The starting design is a 67-residue minibinder with three helices, aimed at a DUF4253 domain-containing protein from Actinomycetes. Its first and third helices lie against a mostly helical face of the target. All structures here are models, and every effect on binding comes from a calculation on the interface, not from an experiment.

Target sequence: MGWQGPVNHHPPSPLSAMLRSWEDRFGVRVVRVGFDTLDVSVAAPPVTEEHALHVAAEHFAFCPDNVQQGPETLREYAKAIQGGNSWSFWWD

Starting design: SPSAKIAYFSFMALEYAESGNKSELKSFIEEFGEKADEFSEEEKKGFKFQAKVWIEYFEELQALKSN

Structure prediction before any mutation:
């Protein structure tokens, strides 16, 4: 069984490129892969409001449902991930 | 497919917003929106939400640069 969450929203290669970038910039490591979910640990998260806003935009492109079915603004989403050591994604 | 088009839209919108050119971002959103008649109602709702969010993000980036 493979990771299938992004199939409905994004081709796999842009998502792989984003994950690779996050591994390099934030020490992201995949800790769980479900049918339509992805959970990662984050060793060095964004800690400023401006940096967290940029990362929130990347999350939105990576997984739009996280914002649309959650806080509904990037500003609030950014507050939720600022300094956080775990990111969770769900594709509806 | 609509899913592939929406995925393309999301990452392209991010690049346009980061580029700092409001006109290109708005034009890209408008061009993509002209295809919306082919989308389901749920897909149209998702697109409208994304368009709103990407414009707001661009405006926040510009506010940060102006301050």
């Amino acid at each position: 069984m493979g990771w299938q969450g992004p199939v409905n929203h994004h081709p796999p290669s842009p998502l792989s490129a984003m994950l690779r970038s996050w591994e390099d910039r934030f020490g992201v490591r995949v800790v769980r892969v479900g049918f339509d979910t992805l959970d990662v640990s984050v060793a060095a998260p964004p800690v400023t409001e401006e940096h967290a806003l940029h990362v929130a935009a990347e999350h939105f492109a990576f997984c739009p449902d996280n914002v649309q079915q959650g806080p509904e603004t990037l500003r609030e989403y950014a507050k939720a991930i600022q300094g956080g050591n775990s990111w969770s994604f769900w594709w509806d | 497919s609509p899913s592939a088009k929406i995925a393309y839209f999301s990452f392209m919108a991010l690049e346009y917003a980061e580029s700092g050119n409001k006109s290109e971002l708005k034009s890209f959103i408008e061009e993509f929106g002209e295809k919306a008649d082919e989308f389901s109602e749920e897909e149209k709702k998702g697109f409208k939400f994304q368009a709103k969010v990407w414009i707001e993000y661009f405006e926040e980036l510009q506010a940060l640069k102006s301050n």

From helix 1, the binder's Ser10, Phe11 and Leu14 gather around the target's Ala61. From helix 3, Phe49, Gln50, Val53 and Trp54 surround the target's Phe60. Farther along, the binder's Glu18 and Tyr57 hydrogen-bond to the target's His54, and the binder's Glu60 pairs with the target's Arg75. This is the initial baseline, and a design that outranks the baseline replaces it.

The first design combines S10K in helix 1 with V53L in helix 3. Ser10 rests against the target's Ala61, and Val53 against its Phe60 and Leu74. The pair is predicted to impair binding severely, and no reliable bound arrangement emerges. Both side chains grow, so crowding is plausible, but the effect cannot be assigned to either swap.

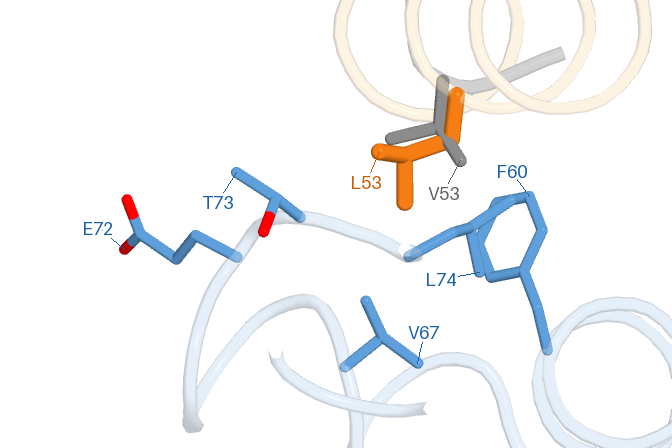
V53L beside target Phe60, Val67 and Leu74, with the old side chain in gray, the new one in orange and target residues in blue. Each close-up shows one of several predicted models, with close polar atoms joined by dashes; only those that persist from model to model count as bonds in the text.

F11H changes a helix 1 ring that contacts the target's Pro14, Leu15, Met18 and Ala61. Predicted affinity is lower. Histidine only grazes Pro14, which suggests that a smaller, more polar ring is a poor cover for this hydrophobic patch.

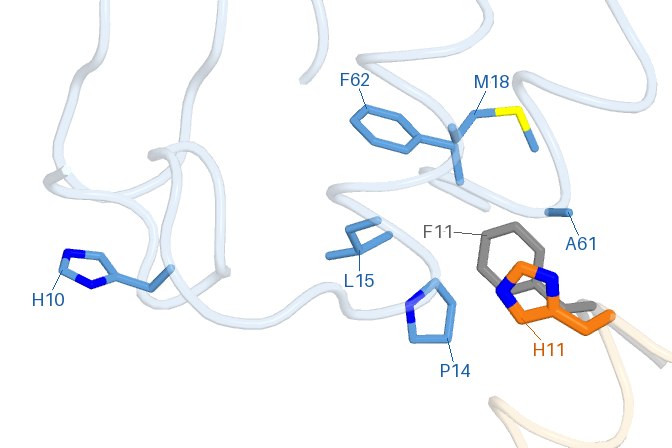
F11H near target Pro14, Leu15, Met18 and Ala61.

Near the end of helix 3, L64Y replaces a leucine lying against the target's Glu50. The design ranks about level with the baseline and is not kept. Tyrosine reaches the target's Leu53 as well as Glu50, while the binder's Leu61 loses touch with the target's His54. The gain and the loss may cancel.

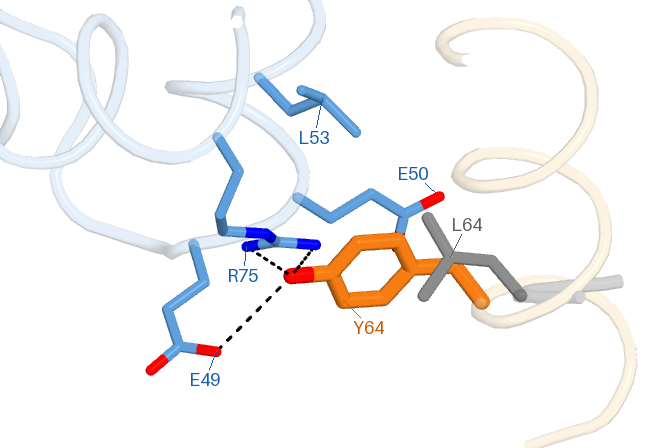
L64Y with target Glu50 and Leu53.

S10I returns to the serine facing the target's Ala61, this time as a lone swap. It is predicted to destabilize the complex greatly, and the binder cannot be placed with confidence. A branched side chain probably does not fit where the helices approach so closely. Lysine may have met the same obstacle earlier.

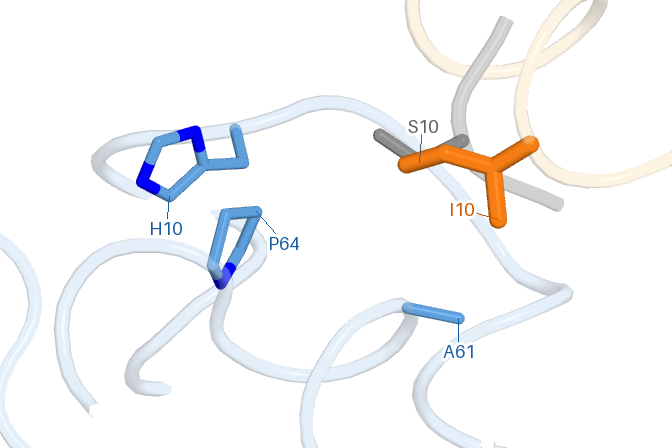
S10I near target His10, Ala61 and Pro64.

In helix 3, F49H alters the ring that spans the target's Phe60, Val67, Gln68 and Glu72. This design ranks lower. Of those partners, histidine retains only Gln68, which also gains a hydrogen bond to the backbone of the binder's Gly46. That bond apparently does not repay the lost hydrophobic contact with Phe60 and Val67.

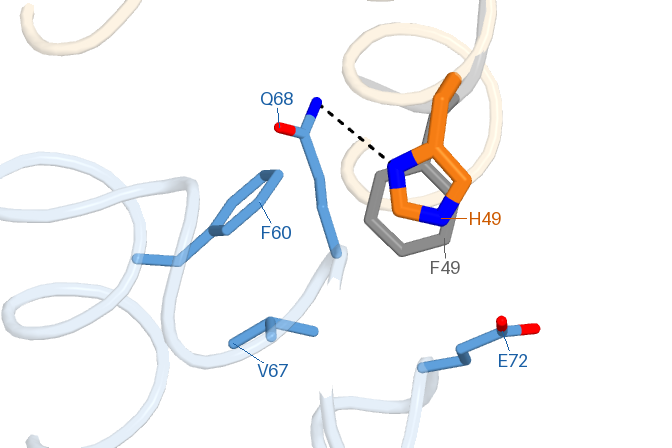
F49H among target Phe60, Val67, Gln68 and Glu72.

I6V shortens a helix 1 residue that has no lasting contact with the target. Predicted affinity is essentially unchanged, and the baseline stands. Valine stays clear of the target too, so the missing carbon probably matters little to the interface.

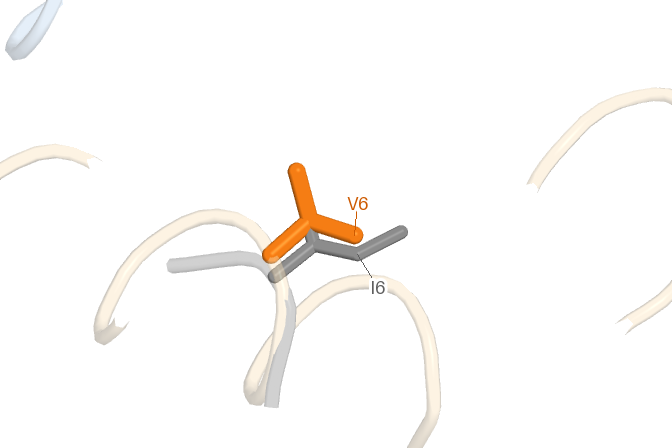
I6V, with no target residue near enough to draw.

Q50W puts tryptophan in place of the helix 3 glutamine that leans on the target's Phe60. Predicted affinity falls sharply. Tryptophan still meets Phe60, and the binder's Glu60 comes to rest against the target's Arg75, but the binder's Leu61 parts from the target's His54. The contacts hardly explain so large a drop, though the bulky ring may unsettle the seating of the helix.

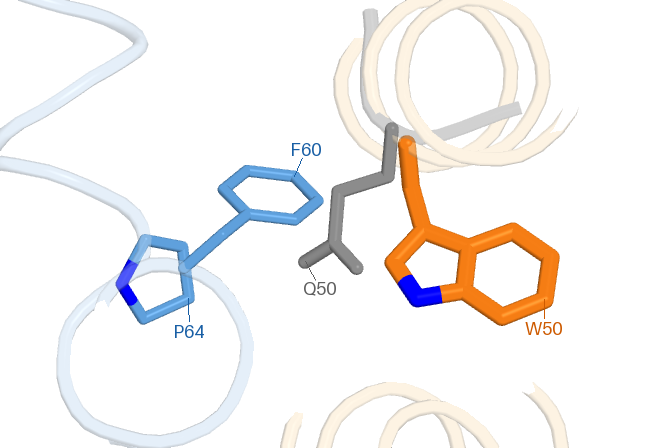
Q50W beside target Phe60 and Pro64.

E42R reverses the charge of a residue early in helix 3 that makes no regular contact with the target. The swap is predicted to stabilize the complex, and this design becomes the baseline. Arginine lies along the target's Asp92, at the end of that chain, forming a salt bridge and a hydrogen bond to its backbone. A long, positive side chain seems to suit an acidic edge that had nothing to offer glutamate.

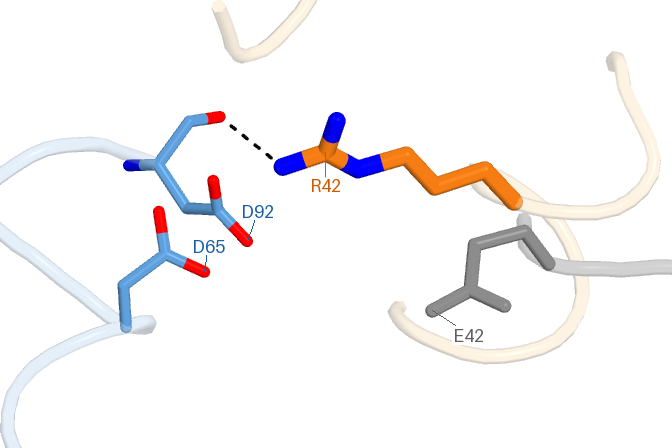
E42R with target Asp65 and Asp92.

The next design pairs F49A with L64P, both in helix 3. Phe49 covers the target's Phe60, Val67, Gln68 and Glu72, while Leu64 touches its Glu50. The design ranks far lower, and modelling finds no dependable way for it to dock. Alanine removes a broad hydrophobic surface and proline tends to disrupt helices, so either could be responsible.

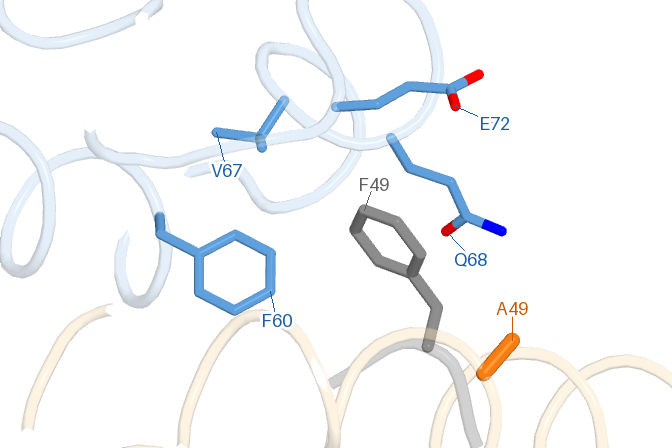
F49A laid onto the earlier design's pose, near target Phe60, Val67, Gln68 and Glu72.

F11R and W54M change an aromatic residue on each contacting helix. In the current baseline, Phe11 touches the target's Pro14, Leu15, Met18, Ala61 and Phe62, and Trp54 covers its Ala57, Phe60 and Ala61. Together the swaps are predicted to destabilize the complex severely, leaving its geometry uncertain. A charge on the hydrophobic patch is probably costly, as may be the loss of tryptophan's flat ring, but their shares are unknown.

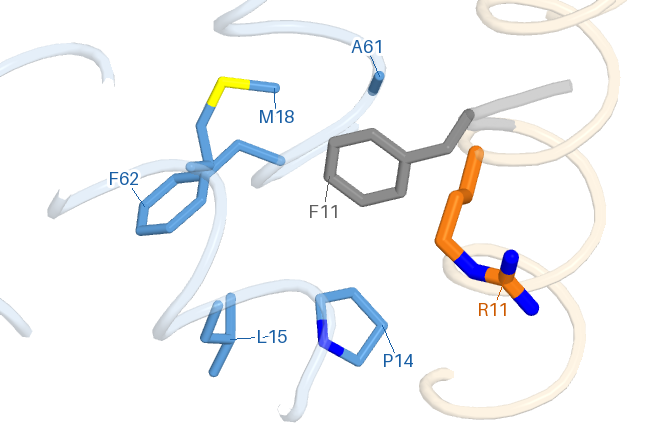
F11R near target Pro14, Leu15, Met18, Ala61 and Phe62.

E18N comes with Q50L. Glu18 hydrogen-bonds to the target's His54, and Gln50 now touches its Pro64 as well as Phe60. The combination is predicted to impair binding. Leucine keeps both of glutamine's partners, but the shorter asparagine just brushes His54, and the binder's Arg42 loses its hydrogen bond and salt bridge to the target's Asp92. The lost polar links may account for the decline, though neither swap is isolated.

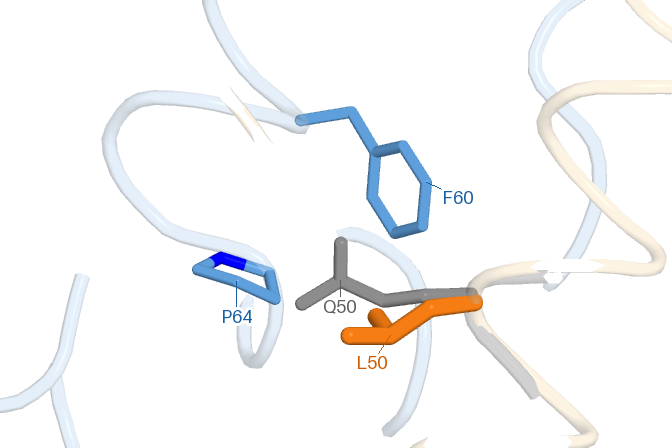
Q50L beside target Phe60 and Pro64.

E60G removes the helix 3 side chain that forms a salt bridge with the target's Arg75. The design ranks below the baseline. Glycine makes no sustained contact with the target, so the missing charge pair is a likely cause. Glycine also favors helices less than glutamate does, which could add to the cost.

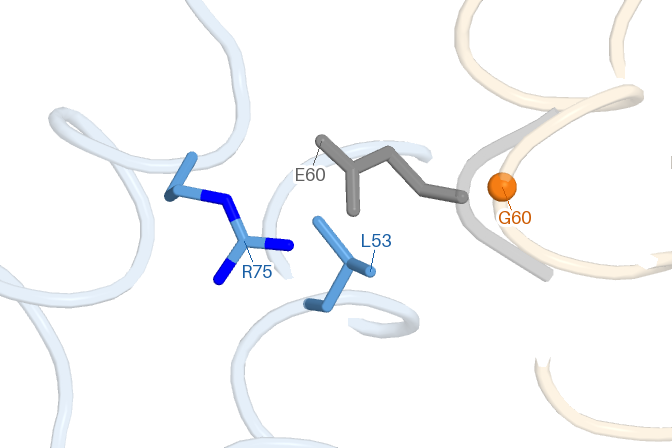
E60G near target Leu53 and Arg75.

In helix 2, E24A trims a glutamate that does not engage the target. Predicted binding stays about the same, and the swap is not carried forward. Alanine is likewise out of contact, as expected on the helix that sits apart from the interface.

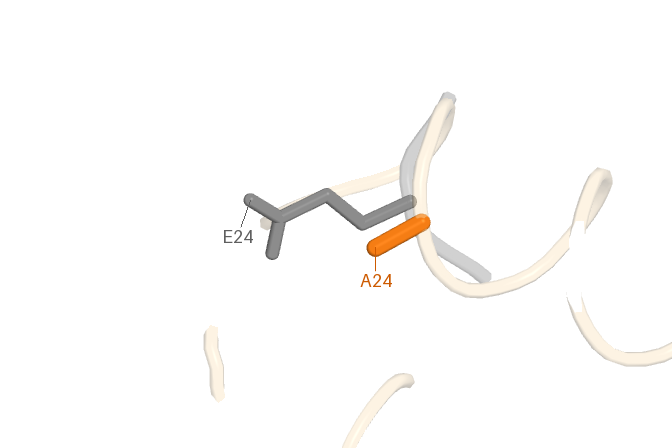
E24A, with no target residue within drawing range.

L14T replaces the helix 1 leucine nestled against the target's Ala57, Glu58 and Ala61. Predicted affinity is much lower. Threonine only skims the two alanines, and the binder's Phe11 loses the target's Phe62, although the binder's Glu18 settles against the target's His54. Alanines project very little, so the binder probably needs leucine's nonpolar reach to fill the space above them.

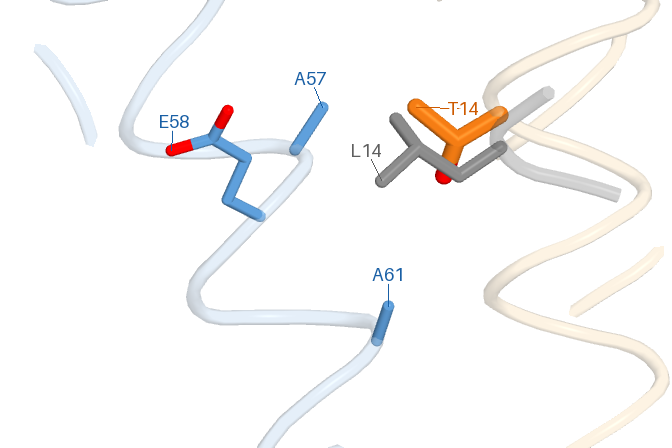
L14T facing target Ala57, Glu58 and Ala61.

E18Q and L61I both concern the target's His54, which hydrogen-bonds to Glu18 and lies against Leu61. There is little change in rank, and the baseline remains. Glutamine makes only a faint contact, isoleucine preserves leucine's, and the binder's Tyr57 now rests against His54 too. The Glu18 hydrogen bond therefore looks dispensable in this combination, which cautions against blaming its loss for the E18N and Q50L result.

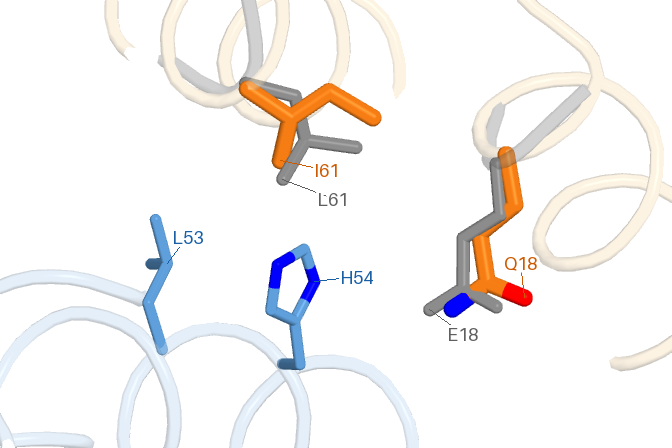
L61I and E18Q with target Leu53 and His54.

K5R in helix 1 is combined with G46M in helix 3. Lys5 has no consistent partner on the target, and Gly46 only just meets its Gln68. The pair is predicted to improve binding, and both swaps enter the baseline. The contacts offer little explanation: Arg5 remains free, and Met46 touches Gln68 only lightly. The binder's Glu60 adds close contact with the target's Arg75, while the binder's Arg42 gives up its salt bridge to the target's Asp92. Replacing glycine may steady helix 3, but neither swap can be credited alone.

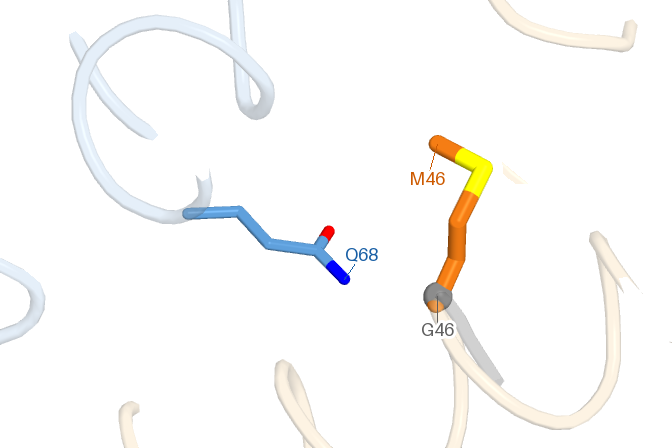
G46M near target Gln68.

F49Q tries an amide in place of the ring that bridges the target's Phe60, Val67, Gln68 and Glu72. The design ranks lower. Glutamine keeps only a glancing contact with Gln68, and the binder's Arg42 loses its hydrogen bond to the backbone of the target's Asp92. As with histidine, a polar side chain seems unable to stand in for phenylalanine's broad nonpolar face.

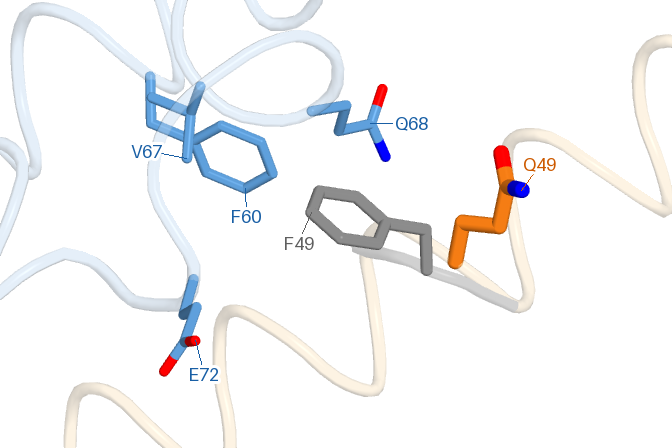
F49Q among target Phe60, Val67, Gln68 and Glu72.

M46L and Y57I both lie in helix 3. Met46 grazes the target's Gln68, while Tyr57 contacts its Leu53, Ala57 and Leu74 and hydrogen-bonds to its His54. The design is predicted to impair binding greatly. Leu46 brushes the target's Asp65 and Gln68, and Ile57 holds on to Leu74 alone. The binder's Glu60 shifts its packing from the target's Arg75 to Leu53, the binder's Leu61 meets the target's Ala57, and the binder's Glu18 comes near the like-charged target Glu58. Losing tyrosine's reach and hydroxyl is the likelier cause, though it is not tested separately.

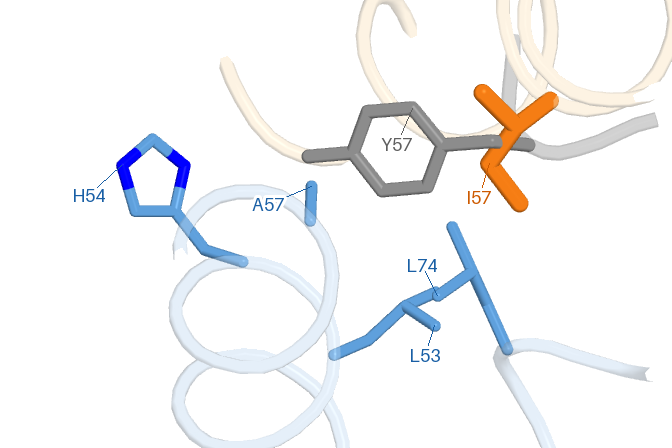
Y57I with target Leu53, His54, Ala57 and Leu74.

S1M changes the binder's first residue, a serine outside the helices with no stable hold on the target. Predicted affinity is higher, and the swap joins the baseline. Methionine lies against the target's Trp91, and the binder's Met46 takes over from Gln50 in contacting the target's Pro64. A flexible, sulfur-containing side chain suits an aromatic ring, so it probably helps by extending the nonpolar interface.

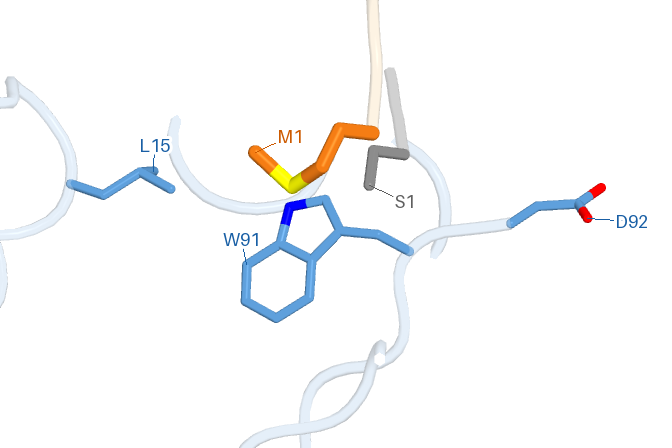
S1M near target Leu15, Trp91 and Asp92.

The best design overall carries S1M, K5R, E42R and G46M. It ranks far above the start, and its interface is modelled with confidence.

Final design: MPSARIAYFSFMALEYAESGNKSELKSFIEEFGEKADEFSEREKKMFKFQAKVWIEYFEELQALKSN

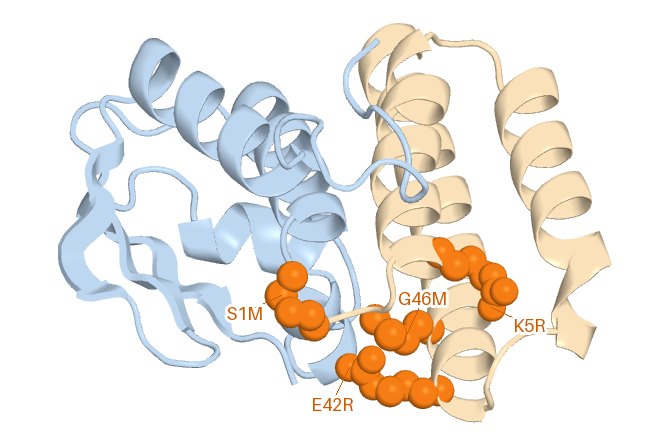
The whole final complex, with the target in pale blue, the binder in pale orange and side chains that differ from the start as orange spheres.

The predictions favor a binder that keeps a close hydrophobic fit around the target's Ala57, Phe60 and Ala61. On helix 1, that means a small residue at position 10, phenylalanine at 11 for the target's Pro14 and Leu15 patch, and leucine at 14. On helix 3, it means phenylalanine at 49 over the target's Phe60 and Val67, and glutamine rather than tryptophan at 50. The binder's Val53, Trp54 and Tyr57 also look worth keeping, although each is changed only alongside another swap.

At the edges, the predictions favor an acid at binder position 60 for the target's Arg75, arginine at 42 for its Asp92, and methionine at 1 for its Trp91. Arg5 and Met46 are supported only as a pair. Binder positions 6, 24 and 64 tolerate valine, alanine and tyrosine respectively, with no predicted gain, as do 18 and 61 when changed together to glutamine and isoleucine. The main things to avoid are added bulk at positions 10 and 50, polar replacements at 11, 14 and 49, and glycine in place of the binder's Glu60.